# Mutating a minibinder against an Escherichia coli T3SS component

The target is a type III secretion system (T3SS) component from Escherichia coli.

Target sequence: MSQTKNRELLDKKIRSEIEVIKKIIAEFDVVKENVNALSEKAKTDPQAAEKLNKLIEGYTYGEERKLYDSALSKIEKTNRDNESSKI

Starting binder: SLVERALREVARLAAENPKNSRRALKILIQLMLNNILLEAMEKTGVGDEKEKEKLKKAVEEEEKELEEVLS

A model of the two together, with the target as the first chain:
Amino acid sequence: MSQTKNRELLDKKIRSEIEVIKKIIAEFDVVKENVNALSEKAKTDPQAAEKLNKLIEGYTYGEERKLYDSALSKIEKTNRDNESSKI
Amino acid sequence: SLVERALREVARLAAENPKNSRRALKILIQLMLNNILLEAMEKTGVGDEKEKEKLKKAVEEEEKELEEVLS
Repeated sequence: MSQTKNRELLDKKIRSEIEVIKKIIAEFDVVKENVNALSEKAKTDPQAAEKLNKLIEGYTYGEERKLYDSALSKIEKTNRDNESSKI
Repeated sequence: SLVERALREVARLAAENPKNSRRALKILIQLMLNNILLEAMEKTGVGDEKEKEKLKKAVEEEEKELEEVLS
């Protein structure tokens, strides 16, 4: 009983960590897909190049970077003993 | 690829030190963001040298921090 229960508990812990990893990767994938799509269109479309410029500025200095980093920090804390506060 | 390597390291740490594994993943994802922005700038010519320099410095700091967390 104890050895089987210990394996089951460890497996649940590993699966829980994989779910956290998937959430963090999902946040990155949203940004990656936007950058990739605009980069392809920017080769031939000046409006896409301007949107890409704004996106890069936002993720380098702006509010978009703050939101991205905040989402990563929130997901990082989700499975801790401490609950994060909502705003 | 890099994501697969990061997942293996995070999974390895998850049983021993889950706080470090999540911190390592956060740093890695921030590093990957900086790199895709730098790559987009280089491929398209969009962006300026101040943005490039800021992101390059961030990458250097993140690589150093990541190595420390994974040690």

All structures and binding outcomes here are computed predictions, not laboratory measurements.

## L37F and L55T

With L37F and L55T, predicted binding comes out weaker than for the starting design. Binder L37, in helix 2, packs against target I56 and Y59, and binder L55, in helix 3, against target T60. The mutant's pose is too uncertain to show which mutation is responsible, and neither is kept.

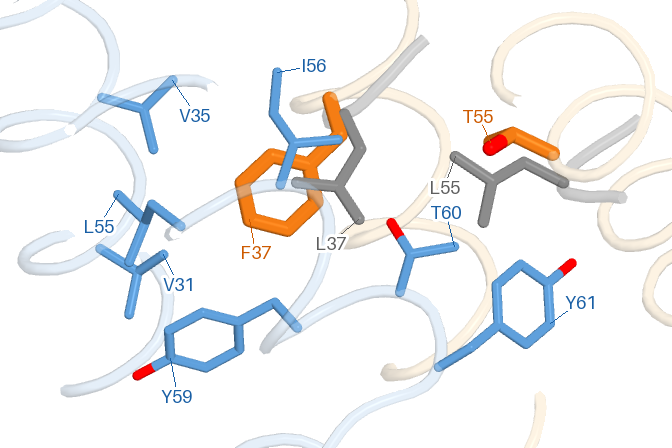
L37F and L55T near target I56, Y59 and T60, with old side chains gray, new ones orange and target residues blue. These views use one predicted model apiece and draw its polar contacts as dashes; the discussion ignores those that don't recur across predictions.

## E51I

E51I makes predicted binding stronger. In helix 3, isoleucine keeps the glutamate's contacts with target T60 and Y61 and also reaches E57. A nonpolar side chain probably suits this spot better than a negative charge near an acidic target residue. This mutant becomes the best design so far.

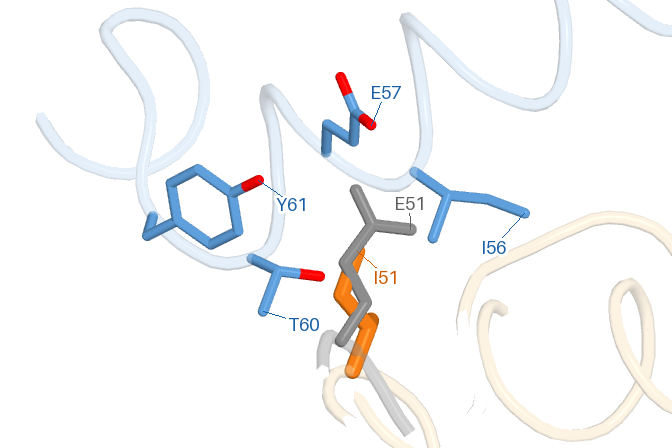
E51I with target E57, T60 and Y61.

## Q30R

Modelling Q30R suggests essentially unchanged binding. The helix 2 glutamine hydrogen-bonds to target D69, whereas arginine only grazes R65, Y68 and L72. That bond appears dispensable, and Q30 stays.

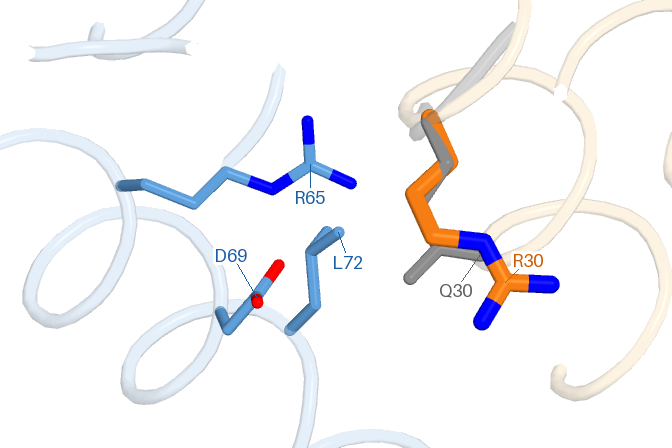
Q30R with target R65, D69 and L72.

## L33I

Against the best design so far, L33I is predicted to bind about equally well. In helix 2, leucine lies against target Y59, R65 and Y68. Isoleucine keeps Y68 and picks up F28, while binder N34 loses its hydrogen bond to target R65. The changes may offset each other, and L33 is retained.

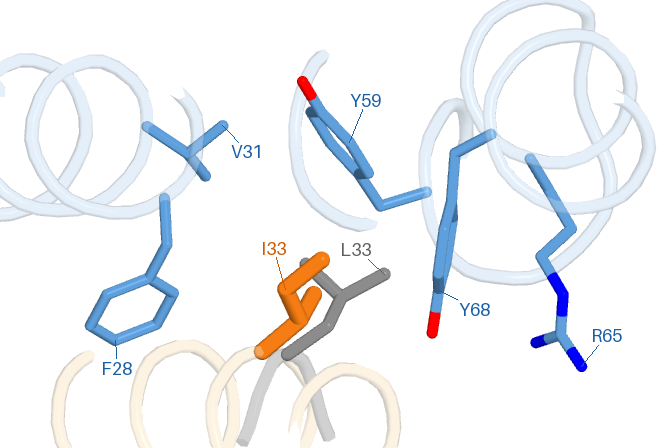
L33I with target F28, Y59, R65 and Y68.

## A15R

For the A15R mutant, predicted binding stays much the same. The helix 1 alanine touches target L10, but arginine finds no lasting partner. This contact seems to contribute little, and the mutation is dropped.

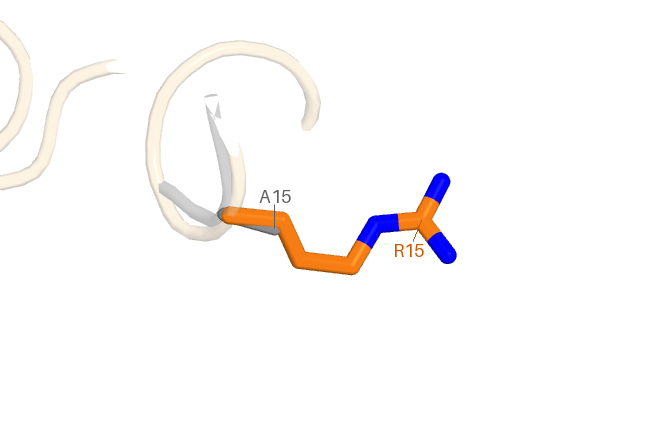
A15R, with the old binder overlaid on the new pose and no target residue close enough to draw.

## K26N

The prediction for K26N is no real effect on binding. The helix 2 lysine forms a hydrogen bond to target S73 and a salt bridge to E76, while the shorter asparagine merely brushes E76. Such polar bonds may be worth little when water competes for them. K26 stays.

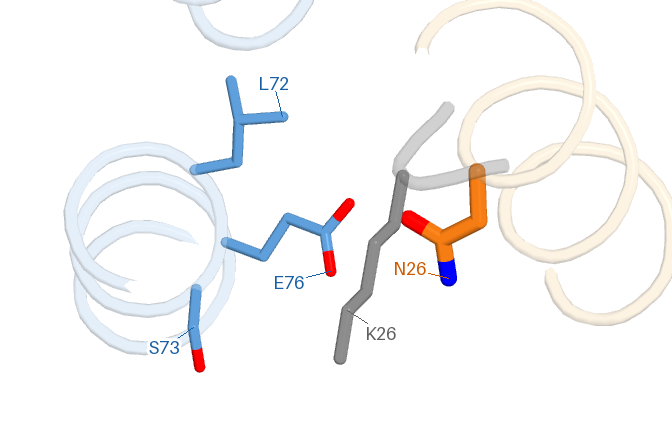
K26N with target L72, S73 and E76.

## A15V and V46W

With A15V and V46W, modelled binding is weaker than for the best design so far. Valine at 15 adds target K13 and I14 to the L10 contact. In the loop after helix 2, V46 nestles against target A49, L52 and N53, but tryptophan keeps only A49, perhaps because it is too bulky. Binder R22 also loses its salt bridge to target E17. The pair is discarded, with neither mutation singled out as the cause.

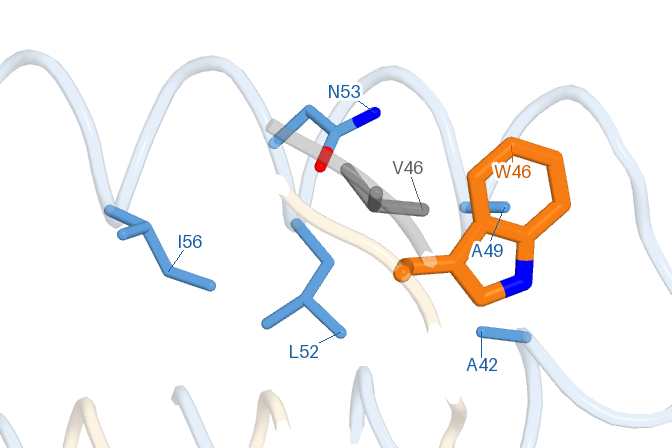
V46W with target A49, L52 and N53.

## R23Y

R23Y makes no appreciable difference to predicted binding. Both side chains only skim target E76, so this helix 2 position seems peripheral. R23 remains.

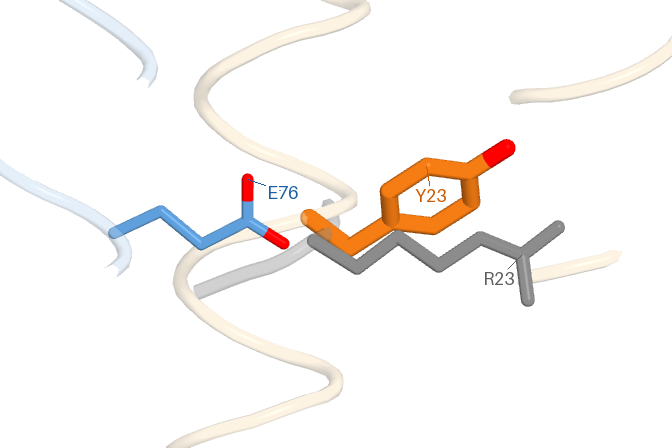
R23Y with target E76.

## M32L

Modelling M32L suggests binding is about the same. Either side chain rests on target F28 from helix 2, apparently giving the ring similar nonpolar cover. M32 is kept.

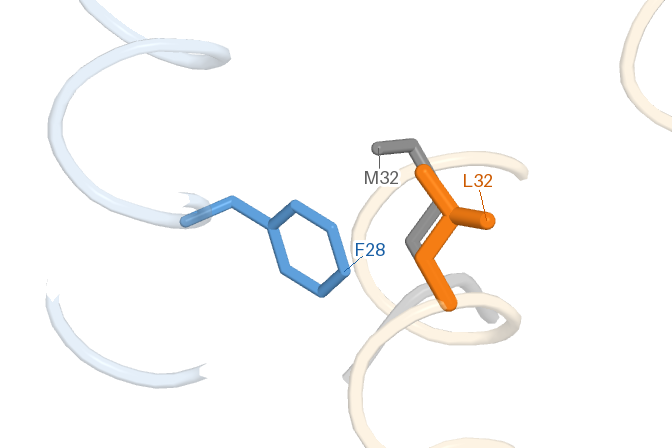
M32L with target F28.

## L55F and E62Q

Together, L55F and E62Q are predicted to leave the binder about as effective as the best design so far. In helix 3, phenylalanine makes only glancing contact with target T60, where leucine sat snugly, and glutamine gives up the glutamate's faint contact with target R65. Binder R22 and L25 newly reach target I75, which may compensate. Neither mutation is adopted.

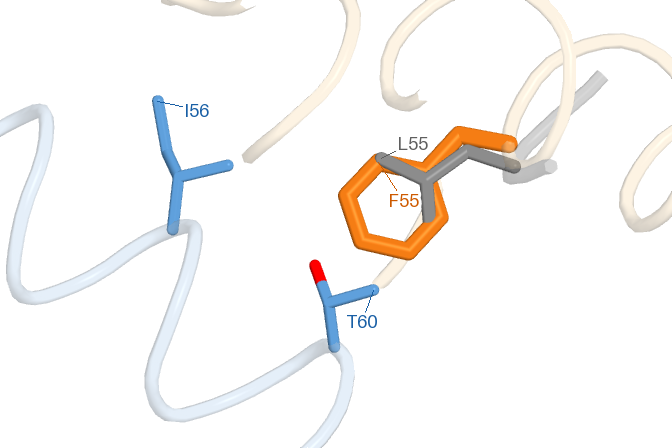
L55F with target I56 and T60.

## I36R

For the I36R mutant, binding probably holds steady. The helix 2 isoleucine packs against target F28, K32 and V35, and arginine keeps F28 and V35. Its long hydrocarbon stem may stand in for the nonpolar side chain. I36 is retained.

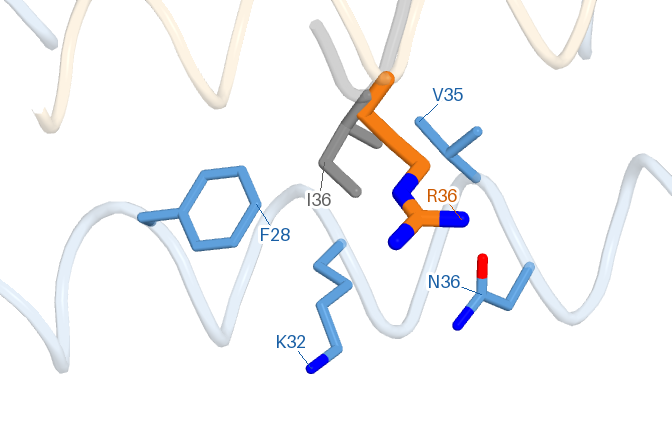
I36R with target F28, K32 and V35.

## L33K and I36L

The prediction for L33K with I36L is enhanced binding. Leucine at 36 preserves the isoleucine's contacts and adds target V31, plausibly fitting this nonpolar patch more fully. Lysine at 33 lies along target F28 and Y68 and hydrogen-bonds to the backbone of Y59, but leaves R65. Binder R22 and G47 also gain hydrogen bonds to the target. The credit cannot be divided here, and both mutations are carried forward.

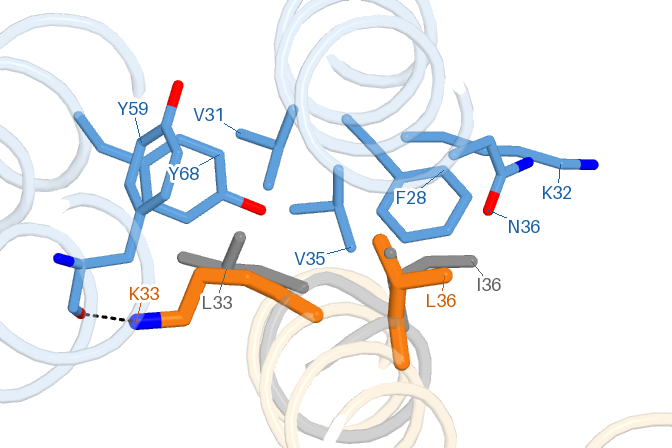
L33K and I36L with target F28, V31, V35, Y59 and Y68.

## K26P and V46L

With K26P and V46L, predicted binding comes out far weaker than for the best design so far. Proline still touches target L72 but loses the bonds to S73 and E76, and leucine at 46 loses target N53. Since K26N shed the same bonds harmlessly, a likelier cause is proline distorting helix 2, possibly compounded by a poorer fit in the loop. Both are discarded.

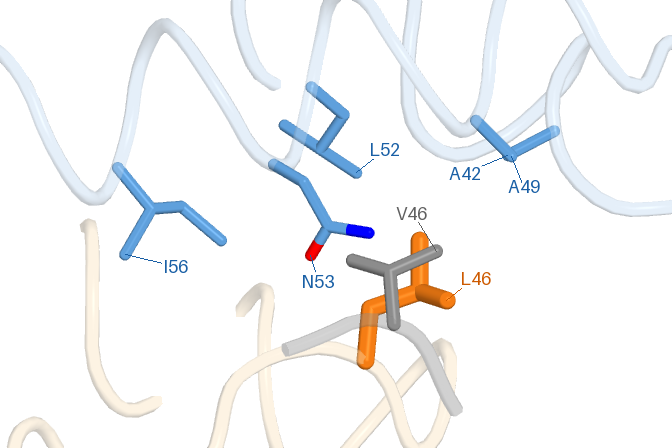
V46L with target A49, L52 and N53.

## Q30E

Q30E leaves predicted binding about where it was. Glutamate trades the glutamine's contacts with target Y68, D69 and L72 for a salt bridge to R65. Position 30 thus appears to tolerate either charge without profiting, and Q30 stays.

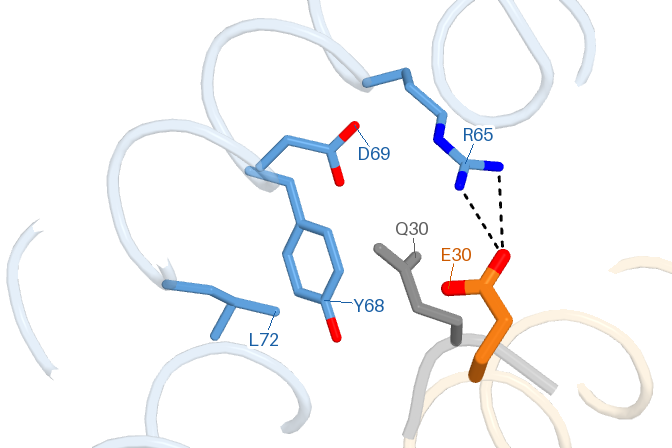
Q30E with target R65, Y68, D69 and L72.

## R22F and Q30A

Modelling R22F with Q30A suggests poorer binding. In helix 2, R22 forms a salt bridge to target E17 and hydrogen bonds to the backbone of E76 and T78. Phenylalanine can make none of these and simply leans on target I24 and E76, while alanine at 30 has no stable contact. The tolerance of position 30 points to R22F, though it is not tested alone. Neither is kept.

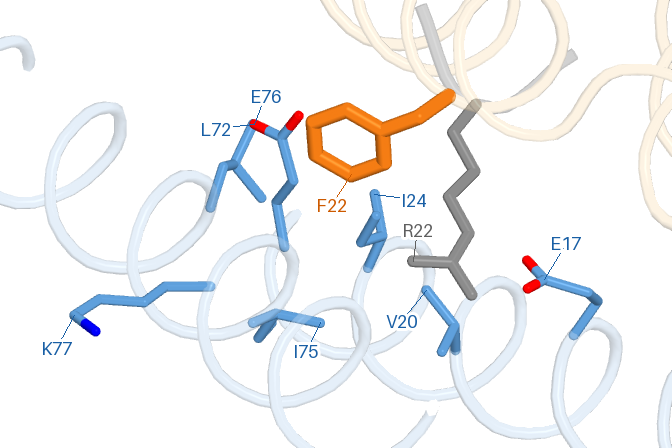
R22F with target E17, V20, I24 and E76.

## I29A and K33L

Against the best design so far, I29A with K33L is predicted to bind about equally well. In helix 2, alanine gives up the isoleucine's packing against target I24, I25 and F28, and touches L72 instead. Leucine at 33 regains target R65, and binder N34 again hydrogen-bonds to that arginine. A loss and a gain may be cancelling, and the pair is not adopted.

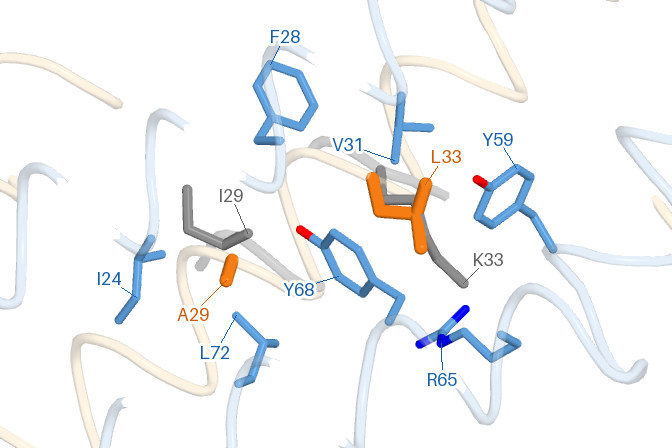
I29A and K33L with target I24, F28, Y59, R65 and L72.

## A11Y and K19R

For the mutant carrying A11Y and K19R, binding probably improves. In helix 1, alanine has no consistent target contact, whereas tyrosine reaches I18 and I21. At the start of helix 2, arginine loses the lysine's contact with target R80. The ring covering nonpolar surface is the likelier explanation, although it is not isolated. Both are carried forward.

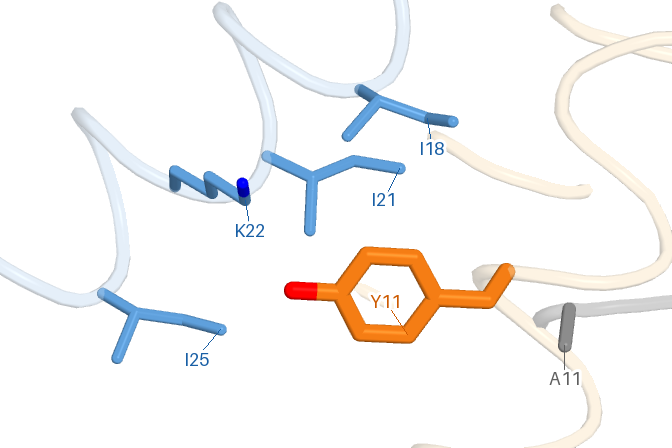
A11Y with target I18, I21 and I25.

## K33L

The prediction for K33L alone is enhanced binding. Leucine packs against target Y59 and R65, replacing the lysine's contacts with F28 and Y68 and its hydrogen bond to the Y59 backbone. Binder Y11 also extends to target I25. Removing a positive charge near R65 may help, and the mutation is kept. In hindsight, I36L probably drove the earlier gain with L33K, and I29A may have masked leucine's benefit, though the backgrounds differ.

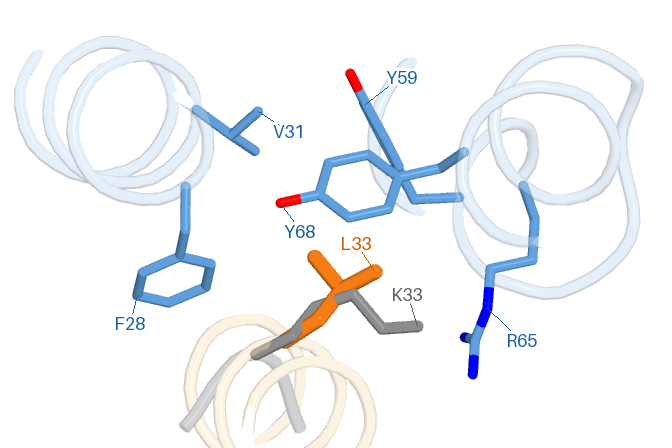
K33L with target F28, Y59, R65 and Y68.

## The final design

The best design overall carries A11Y, K19R, I36L and E51I, with position 33 back to its original leucine. It is predicted to bind far better than the starting design, and its interface is modelled with confidence.

Final binder: SLVERALREVYRLAAENPRNSRRALKILIQLMLNNLLLEAMEKTGVGDEKIKEKLKKAVEEEEKELEEVLS

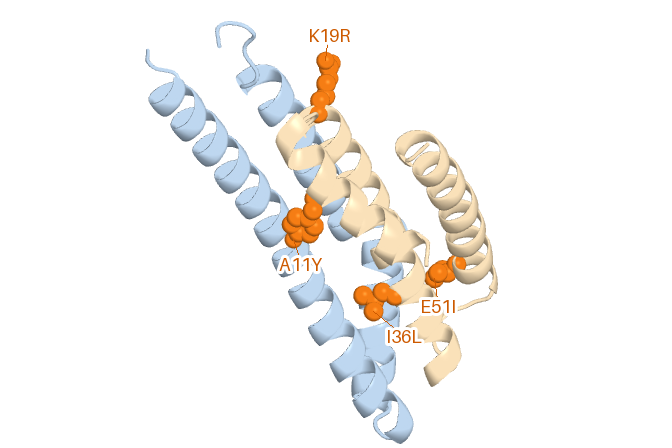
The final complex, with the target pale blue, the binder pale orange and side chains that differ from the start as orange spheres.

## What this target wants from a binder

The predictions favor well-fitted nonpolar side chains along the target's helices. Binder helix 2 supplies the core: L25, I29, M32 and L36 cover the surface from target I21 to V35, while L33 and L37 meet target Y59. On either side, the modelled design benefits from isoleucine at 51 against target T60 and Y61, and probably from an aromatic ring at 11 over target I18, I21 and I25.

Among polar contacts, the predictions most support keeping binder R22, whose salt bridge to target E17 is lost in two mutants with weaker predicted binding. Polar swaps at binder positions 26 and 30, and the single changes at 15 and 23, make little difference.

The predictions argue against proline within helix 2, side chains larger than valine at 46, an aromatic replacement for R22, and L37F combined with L55T. Each of these warnings comes from a double mutant, so the blame on any one residue remains an inference.